Side-chain replacements in a minibinder directed at BtrO

The target was 4-(gamma-L-glutamylamino)butanoyl-[BtrI acyl-carrier protein] monooxygenase BtrO from Niallia circulans.

Target sequence: MDNKERNTLYQVVYAISGVTGEDGDELVETFKQGPMEVDKRDFFEIVQRVESLFDCTLDMNLEGPYLIHADEIVTKITKLNV

Starting 76-residue minibinder: SLSVYSPVVFRGITQQFEAGFSEEEIKSMSRDELVSHAIEIIRDFLADEDFGEPPSEEQIKKMAERVADEVIKRNQ

Here is the predicted structure of the unmutated complex.
């Protein structure tokens, strides 16, 4: 993972941490193991914050189940900002 | 904070509408029928969440009209 992707990951993790209250370092370890399931309120709040932070629109499943795939989000952001 | 006016909420409601009705069903419905279905989807969406003060009936109807018009546009 290059430095741009790493910086993006930490910004995404920071946004998620602000919504869920979970520690950022713990979130990073969680995302190494797979997606994190969140409730609908947290999911929509996370997506809103990330889209605002990066001034983008993410093409995500908004119907549920509500899973945060941090690696997929980072990839989408990085490819939009090439 | 999250609100009924959020663009991501609008996109989520629109996706839920299109998951529930086929293109053929959508084309067969009048705009008034689409709005009625959208209202129910919006209310169902909001019932599962604590958005603080619930939106007014006027706000729900305006969002439902936006959803119906978007659905019509996508299925022309």
């Amino acid at each position: 993972m290059d430095n741009k992707e790493r910086n993006t990951l930490y910004q995404v993790v920071y946004a998620i941490s602000g919504v869920t209250g979970e520690d950022g370092d713990e979130l990073v370890e969680t995302f190494k193991q797979g997606p994190m399931e969140v409730d609908k309120r947290d999911f929509f709040e996370i997506v809103q914050r990330v889209e605002s932070l990066f001034d983008c629109t993410l093409d995500m499943n908004l119907e549920g189940p509500y899973l945060i795939h941090a690696d997929e989000i980072v990839t989408k952001i990085t490819k939009l900002n090439v | 904070s999250l609100s009924v006016y959020s663009p991501v909420v609008f996109r989520g409601i629109t996706q839920q509408f299109e998951a529930g009705f086929s293109e053929e069903e959508i084309k067969s419905m009048s705009r008034d029928e689409l709005v009625s279905h959208a209202i129910e989807i919006i209310r169902d969406f909001l019932a599962d969440e604590d958005f603080g003060e619930p939106p007014s009936e006027e706000q729900i109807k305006k969002m439902a009209e936006r959803v119906a018009d978007e659905v019509i546009k996508r299925n022309q």

All structures and binding effects described here were computed, and none was measured.

1. The first variant introduced R11F+Q15A+A19N into binder helix 1. R11 had formed a salt bridge with target E51, lain against T57 and hydrogen-bonded to the L58 backbone. Binder Q15 had engaged target L62 and E63, the latter also grazed by binder A19. Predicted affinity decreased sharply, and the starting design remained the current lead. No reliable binding mode emerged, possibly because phenylalanine and alanine cannot supply the original polar bonds.

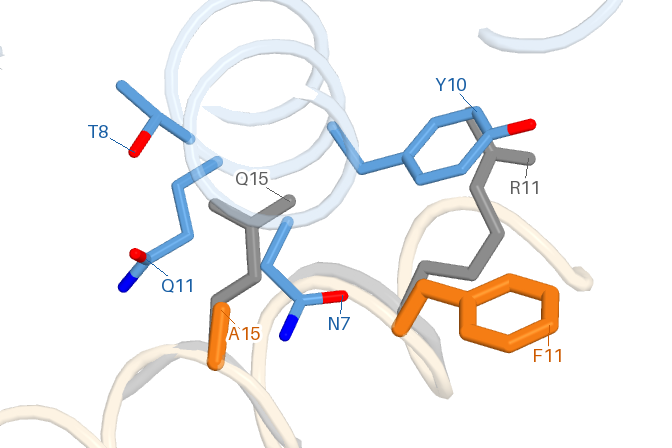
R11F and Q15A near target N7, T8, Y10 and Q11, with binders superposed, old side chains gray, new ones orange and target residues blue. In every panel, a dashed line is a polar contact in that particular model; the description keeps to bonds found in a majority of the models.

2. In V9I+P54E+Q59E+K62R, only V9 in helix 1 had reached the target, brushing its F44. The variant scored below the current lead. I9 made the same marginal contact, while target L62 gained packing from binder I13, Q16 and F45 but lost V8 packing and its hydrogen bond from Q15. This rearrangement may have been unfavorable.

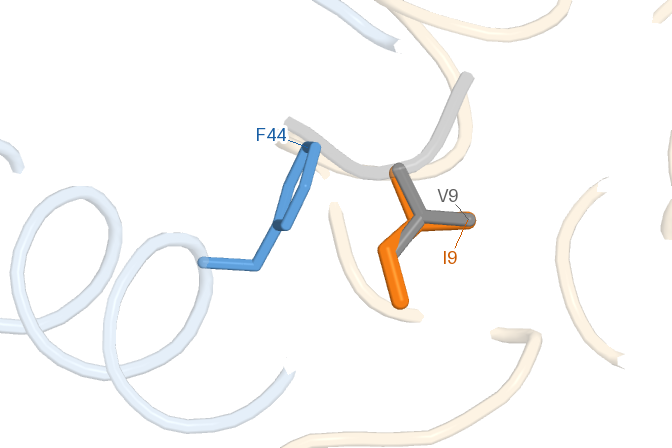
V9I beside target F44.

3. S1T+L2Y+A19T+D48E altered helix 1 and the loops. Binder S1 had hydrogen-bonded to target Q48, L2 had rested on target F44 and E45, A19 had skimmed target E63, and D48 had paired with target K40. The variant underperformed severely in silico. It could not be placed with confidence, leaving the cause unresolved.

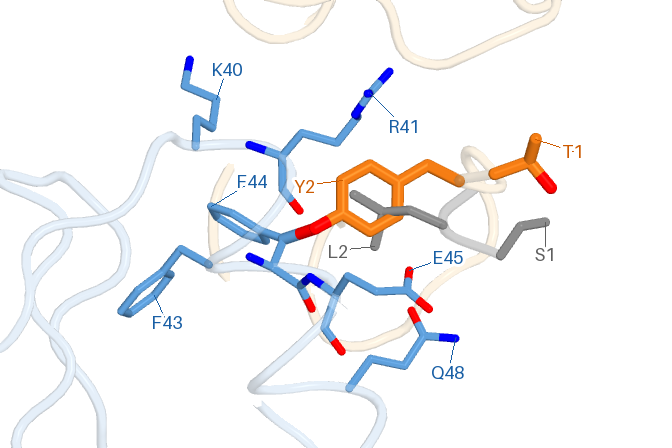
S1T and L2Y near target K40, F44, E45 and Q48.

4. S6N+T14V+Q59E+R74Q changed S6, a loop residue hydrogen-bonded to target Q48, and three helical positions outside the interface. Predicted affinity increased, and this became the current lead. N6 kept the bond, packed against target Q48 and also bonded to the F44 backbone. Binder P7, V8 and V9 gained packing on target Q48, M60 and F44 respectively, although L2 lost contacts and V8 left target L62. The longer amide plausibly helped, but was not tested alone.

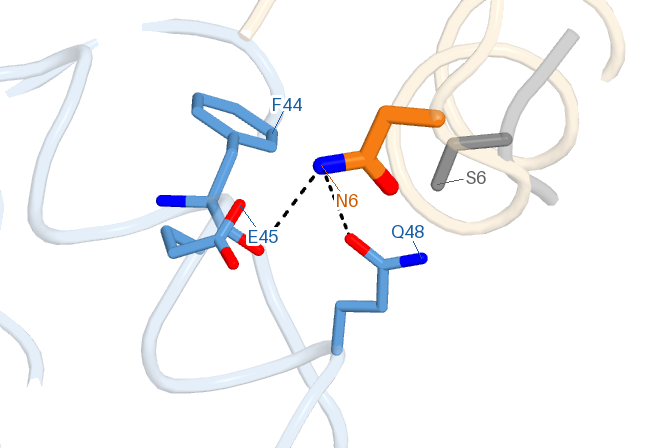
S6N with target F44, E45 and Q48.

5. P54E+K62R revisited a loop position and a helix 4 position, neither in lasting contact with the target. Predicted affinity was essentially unchanged, and the pair was not retained. Both new residues stayed outside the interface. With Q59E already in the current lead, this cast suspicion on V9I in variant 2, although the backgrounds differed.

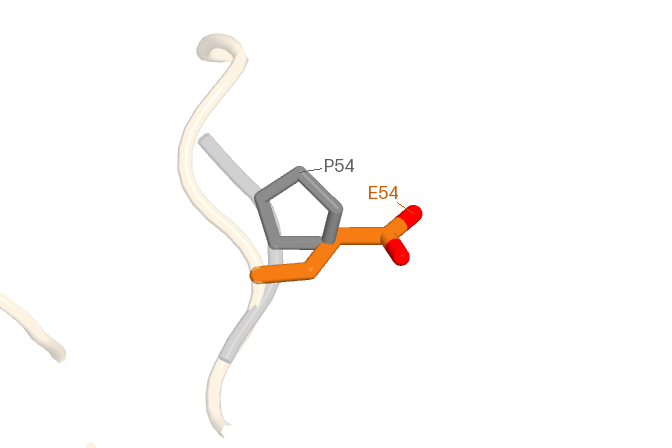
P54E, with no target residue close enough to draw.

6. D32E+M63L made conservative replacements in helices 3 and 4, away from the interface. The variant scored about level with the current lead, which was kept. Contacts were unaltered, as might be expected for similar side chains at such sites.

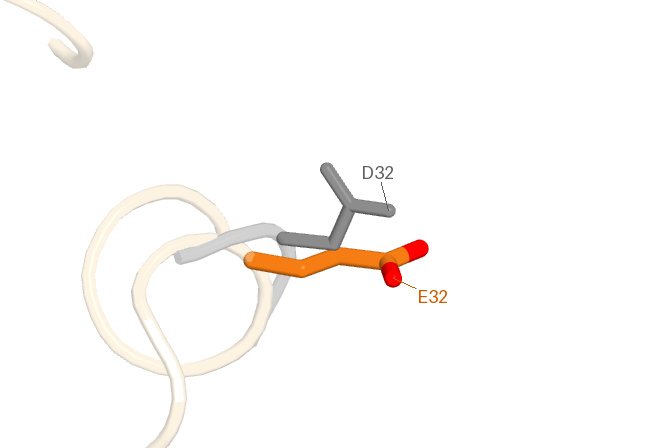
D32E, with no target residue nearby.

7. V4I+S36E+I42L involved residues of the N-terminal loop and helix 3 that had no persistent target partner. The variant performed comparably in silico and was set aside. The new side chains found no partner either, and small packing shifts at binder L2, P7 and D48 apparently had little net effect.

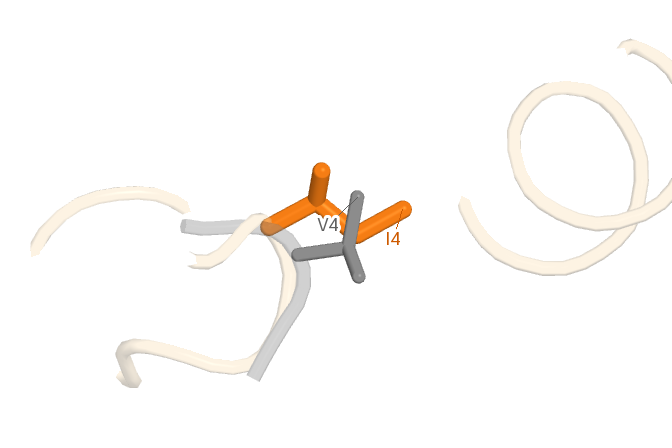
V4I, with no target residue in range.

8. N6Y+P7L+F45D replaced N6 and P7, both lying against target Q48, and F45 of helix 3, which had packed against target K40, F44 and L62. The combination was expected to reduce affinity greatly and gave no dependable complex. Aspartate would poorly suit a largely nonpolar patch, and tyrosine might not reproduce the bonds of N6, but these effects were not separated.

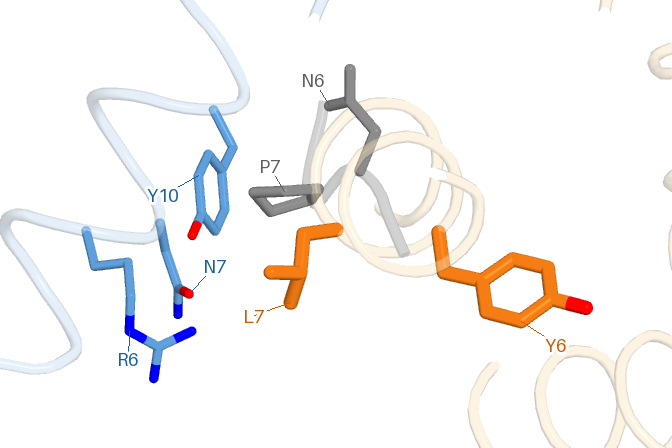
N6Y and P7L near target R6, N7 and Y10, with binders superposed.

9. In V9R+R11F+H37L+E40D, binder V9 had lain against target F44, and R11 had held target E51, T57 and L58; the helix 3 pair had been uninvolved. The variant scored far below the current lead, and its placement was uncertain. Adding charge at a nonpolar contact while removing a salt bridge was a likely cause. As in variant 1, R11F could not be blamed alone.

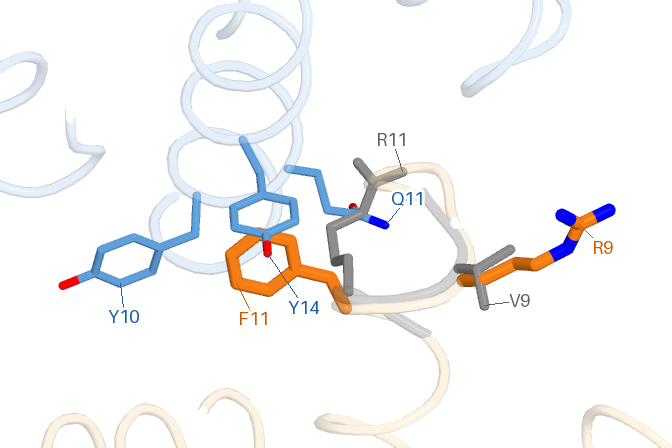
V9R and R11F near target Y10, Q11 and Y14, with binders superposed.

10. L46Y+A47S modified the end of helix 3 and the adjoining loop, where neither residue had engaged the target. Predicted affinity hardly moved, and the current lead stood. Binder L2 and R11 gained packing, while the N6 bond to target F44 and the D48 salt bridge to target K40 disappeared. Those polar contacts thus seemed dispensable or compensated.

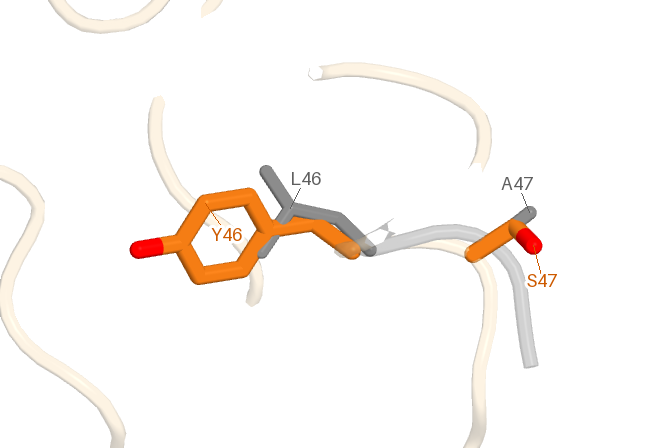
L46Y and A47S, with no target residue nearby.

11. N6Q+V8W enlarged N6, which had bonded to target F44 and Q48, and V8 of helix 1, which had nestled among target F44, V47, Q48 and M60. Predicted affinity decreased steeply, and no trustworthy arrangement was found. Tryptophan was probably too large for the valine's site, although glutamine's extra length may also have mattered.

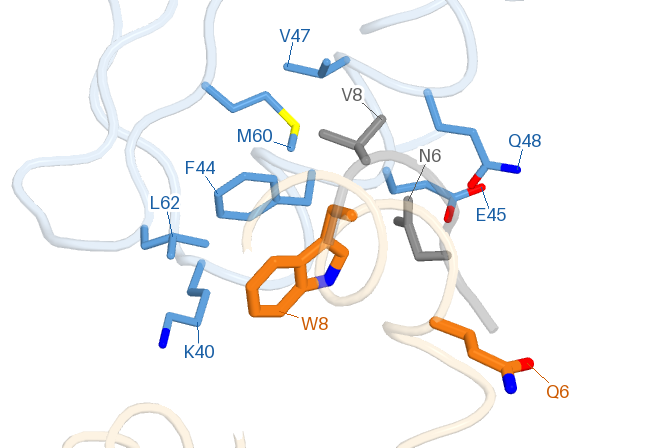
N6Q and V8W with target F44, V47, Q48, M60 and L62.

12. E18K+L46F+P55L changed positions in helix 1, helix 3 and the following loop, all without stable target contacts. The variant outperformed the current lead in silico and replaced it. The new residues remained outside the interface, but the binder F51 backbone bonded to target R41, and V8 shifted from target M60 to L62, which binder I13 and Q16 released. The benefit was presumably indirect and could not be assigned to one replacement.

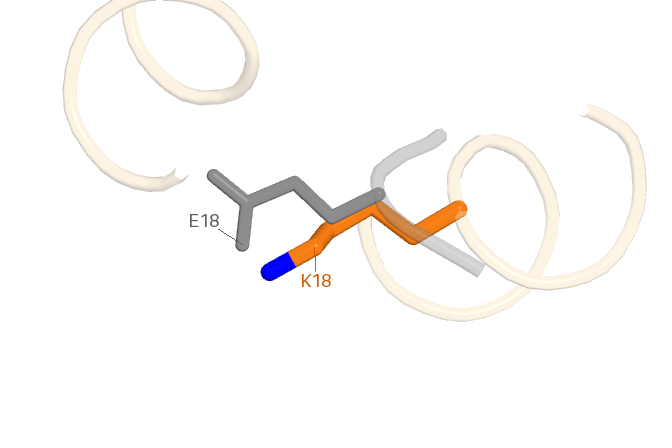
E18K, with no target residue in range.

13. V4I+A47S combined loop replacements from variants 7 and 10, again at positions clear of the target. The pair was expected to reduce affinity and was dropped. Binder S1 and L2 gained contacts, but R11 lost its bond to target L58, and F51 lost its packing on target K40 and bond to R41. Since neither new residue met the target, altered loop geometry may have been responsible.

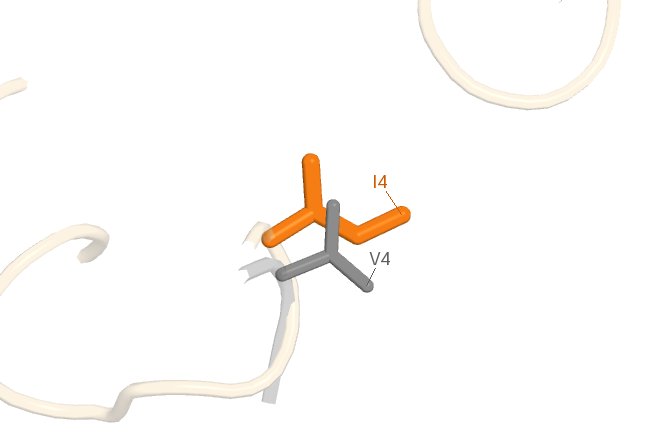
V4I, with no target residue close enough to draw.

14. R11N+G12F+Q15M+D50K replaced R11, the partner of target E51, T57 and L58. Binder G12 and Q15 had only grazed target L62, as loop residue D50 had target D39 and R41. The variant scored below the current lead. F12 packed against target F44, L62 and E63, and K50 against target D39, but binder N11 and M15 were disengaged and F51 lost its backbone bond. The added packing apparently did not offset the lost polar contacts.

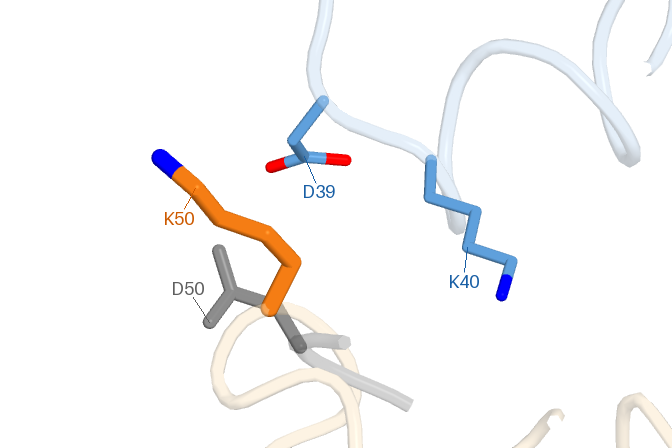
D50K beside target D39 and K40.

15. I41F+F51Y changed I41, a helix 3 residue outside the interface, and loop residue F51, which had lain against target K40 and R41 and bonded to the latter. Predicted affinity increased slightly, making this the current lead. Y51 merely brushed target K40, while the binder S1 backbone bonded to target E45 and L2 settled against target K40 and F44. These N-terminal gains may have narrowly outweighed the loss.

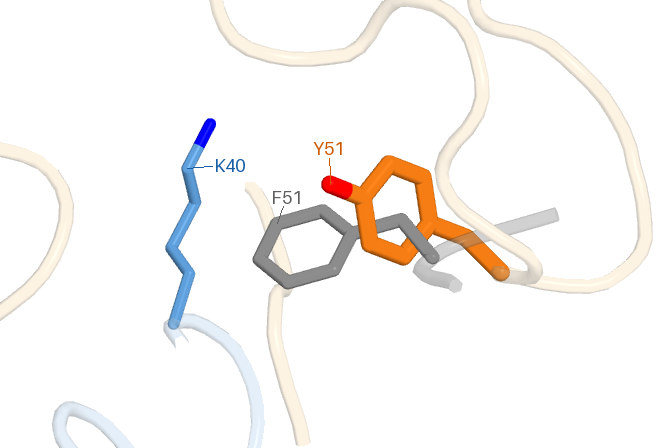
F51Y beside target K40, with binders superposed.

16. L2D+N6T altered the N-terminal loop, where L2 had covered target K40 and F44, and N6 had bonded to target F44 and Q48. The variant underperformed slightly in silico. D2 made no lasting contact, T6 held only target Q48, and S1 lost its bond. Binder D50 approached the like-charged target D39, though a salt bridge from binder D48 to target K40 may have softened the cost.

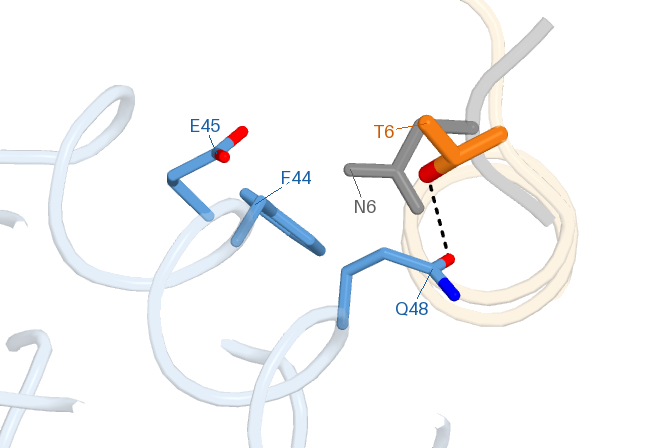
N6T with target F44, E45 and Q48.

17. V9Q+Q15R+Q16W+A19N lay within helix 1. V9 had touched target F44, Q15 had hydrogen-bonded to target N61, L62 and E63, Q16 had bonded to target L62 and Y66, and A19 had skimmed target E63. The variant scored far below the current lead and lacked a credible binding mode. Bulkier residues probably disrupted the glutamine network, and a polar residue at position 9 may have added to the loss.

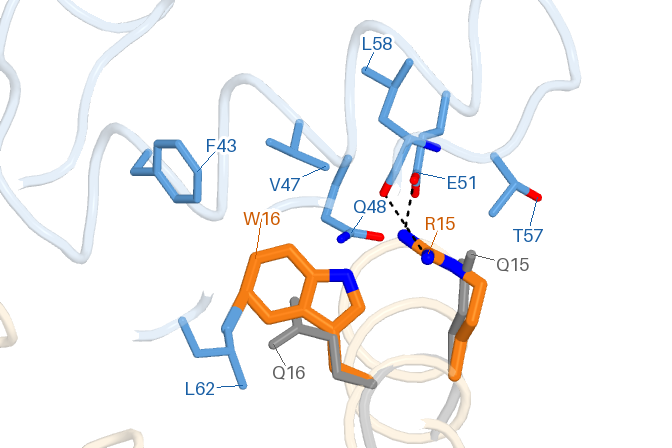
Q15R and Q16W near target V47, Q48, E51, L58 and L62, with binders superposed.

The best design overall was variant 15, which scored far above the start. It accumulated S6N+T14V+Q59E+R74Q, E18K+L46F+P55L and I41F+F51Y.

Final sequence: SLSVYNPVVFRGIVQQFKAGFSEEEIKSMSRDELVSHAIEFIRDFFADEDYGEPLSEEEIKKMAERVADEVIKQNQ

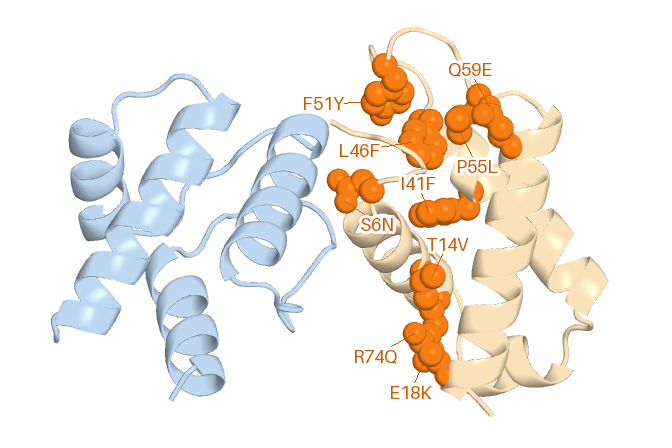
The final complex, with the target pale blue, the binder pale orange and side chains differing from the start as orange spheres.

The predictions favored a binder that covered the nonpolar patch of target F44, V47 and L62 and surrounded it with polar bonds. Compact valines suited binder positions 8 and 9, while L2 and F45 supplied hydrophobic packing against target K40 and F44. At the rim, the preferred residues were asparagine at position 6 for target Q48 and the F44 backbone, arginine at 11 for target E51 and the L58 backbone, and glutamines at 15 and 16 for the target loop spanning N61 to Y66.

The predictions disfavored combinations that placed large aromatic residues at binder positions 6, 8 or 16, put polar or charged residues at 9 or 45, or removed R11 or Q15. Because every variant carried several replacements, these preferences remained inferences. Positions outside the interface were often tolerant, but they could shift predicted affinity either way, so a replacement tolerated in one background could not be assumed harmless in another.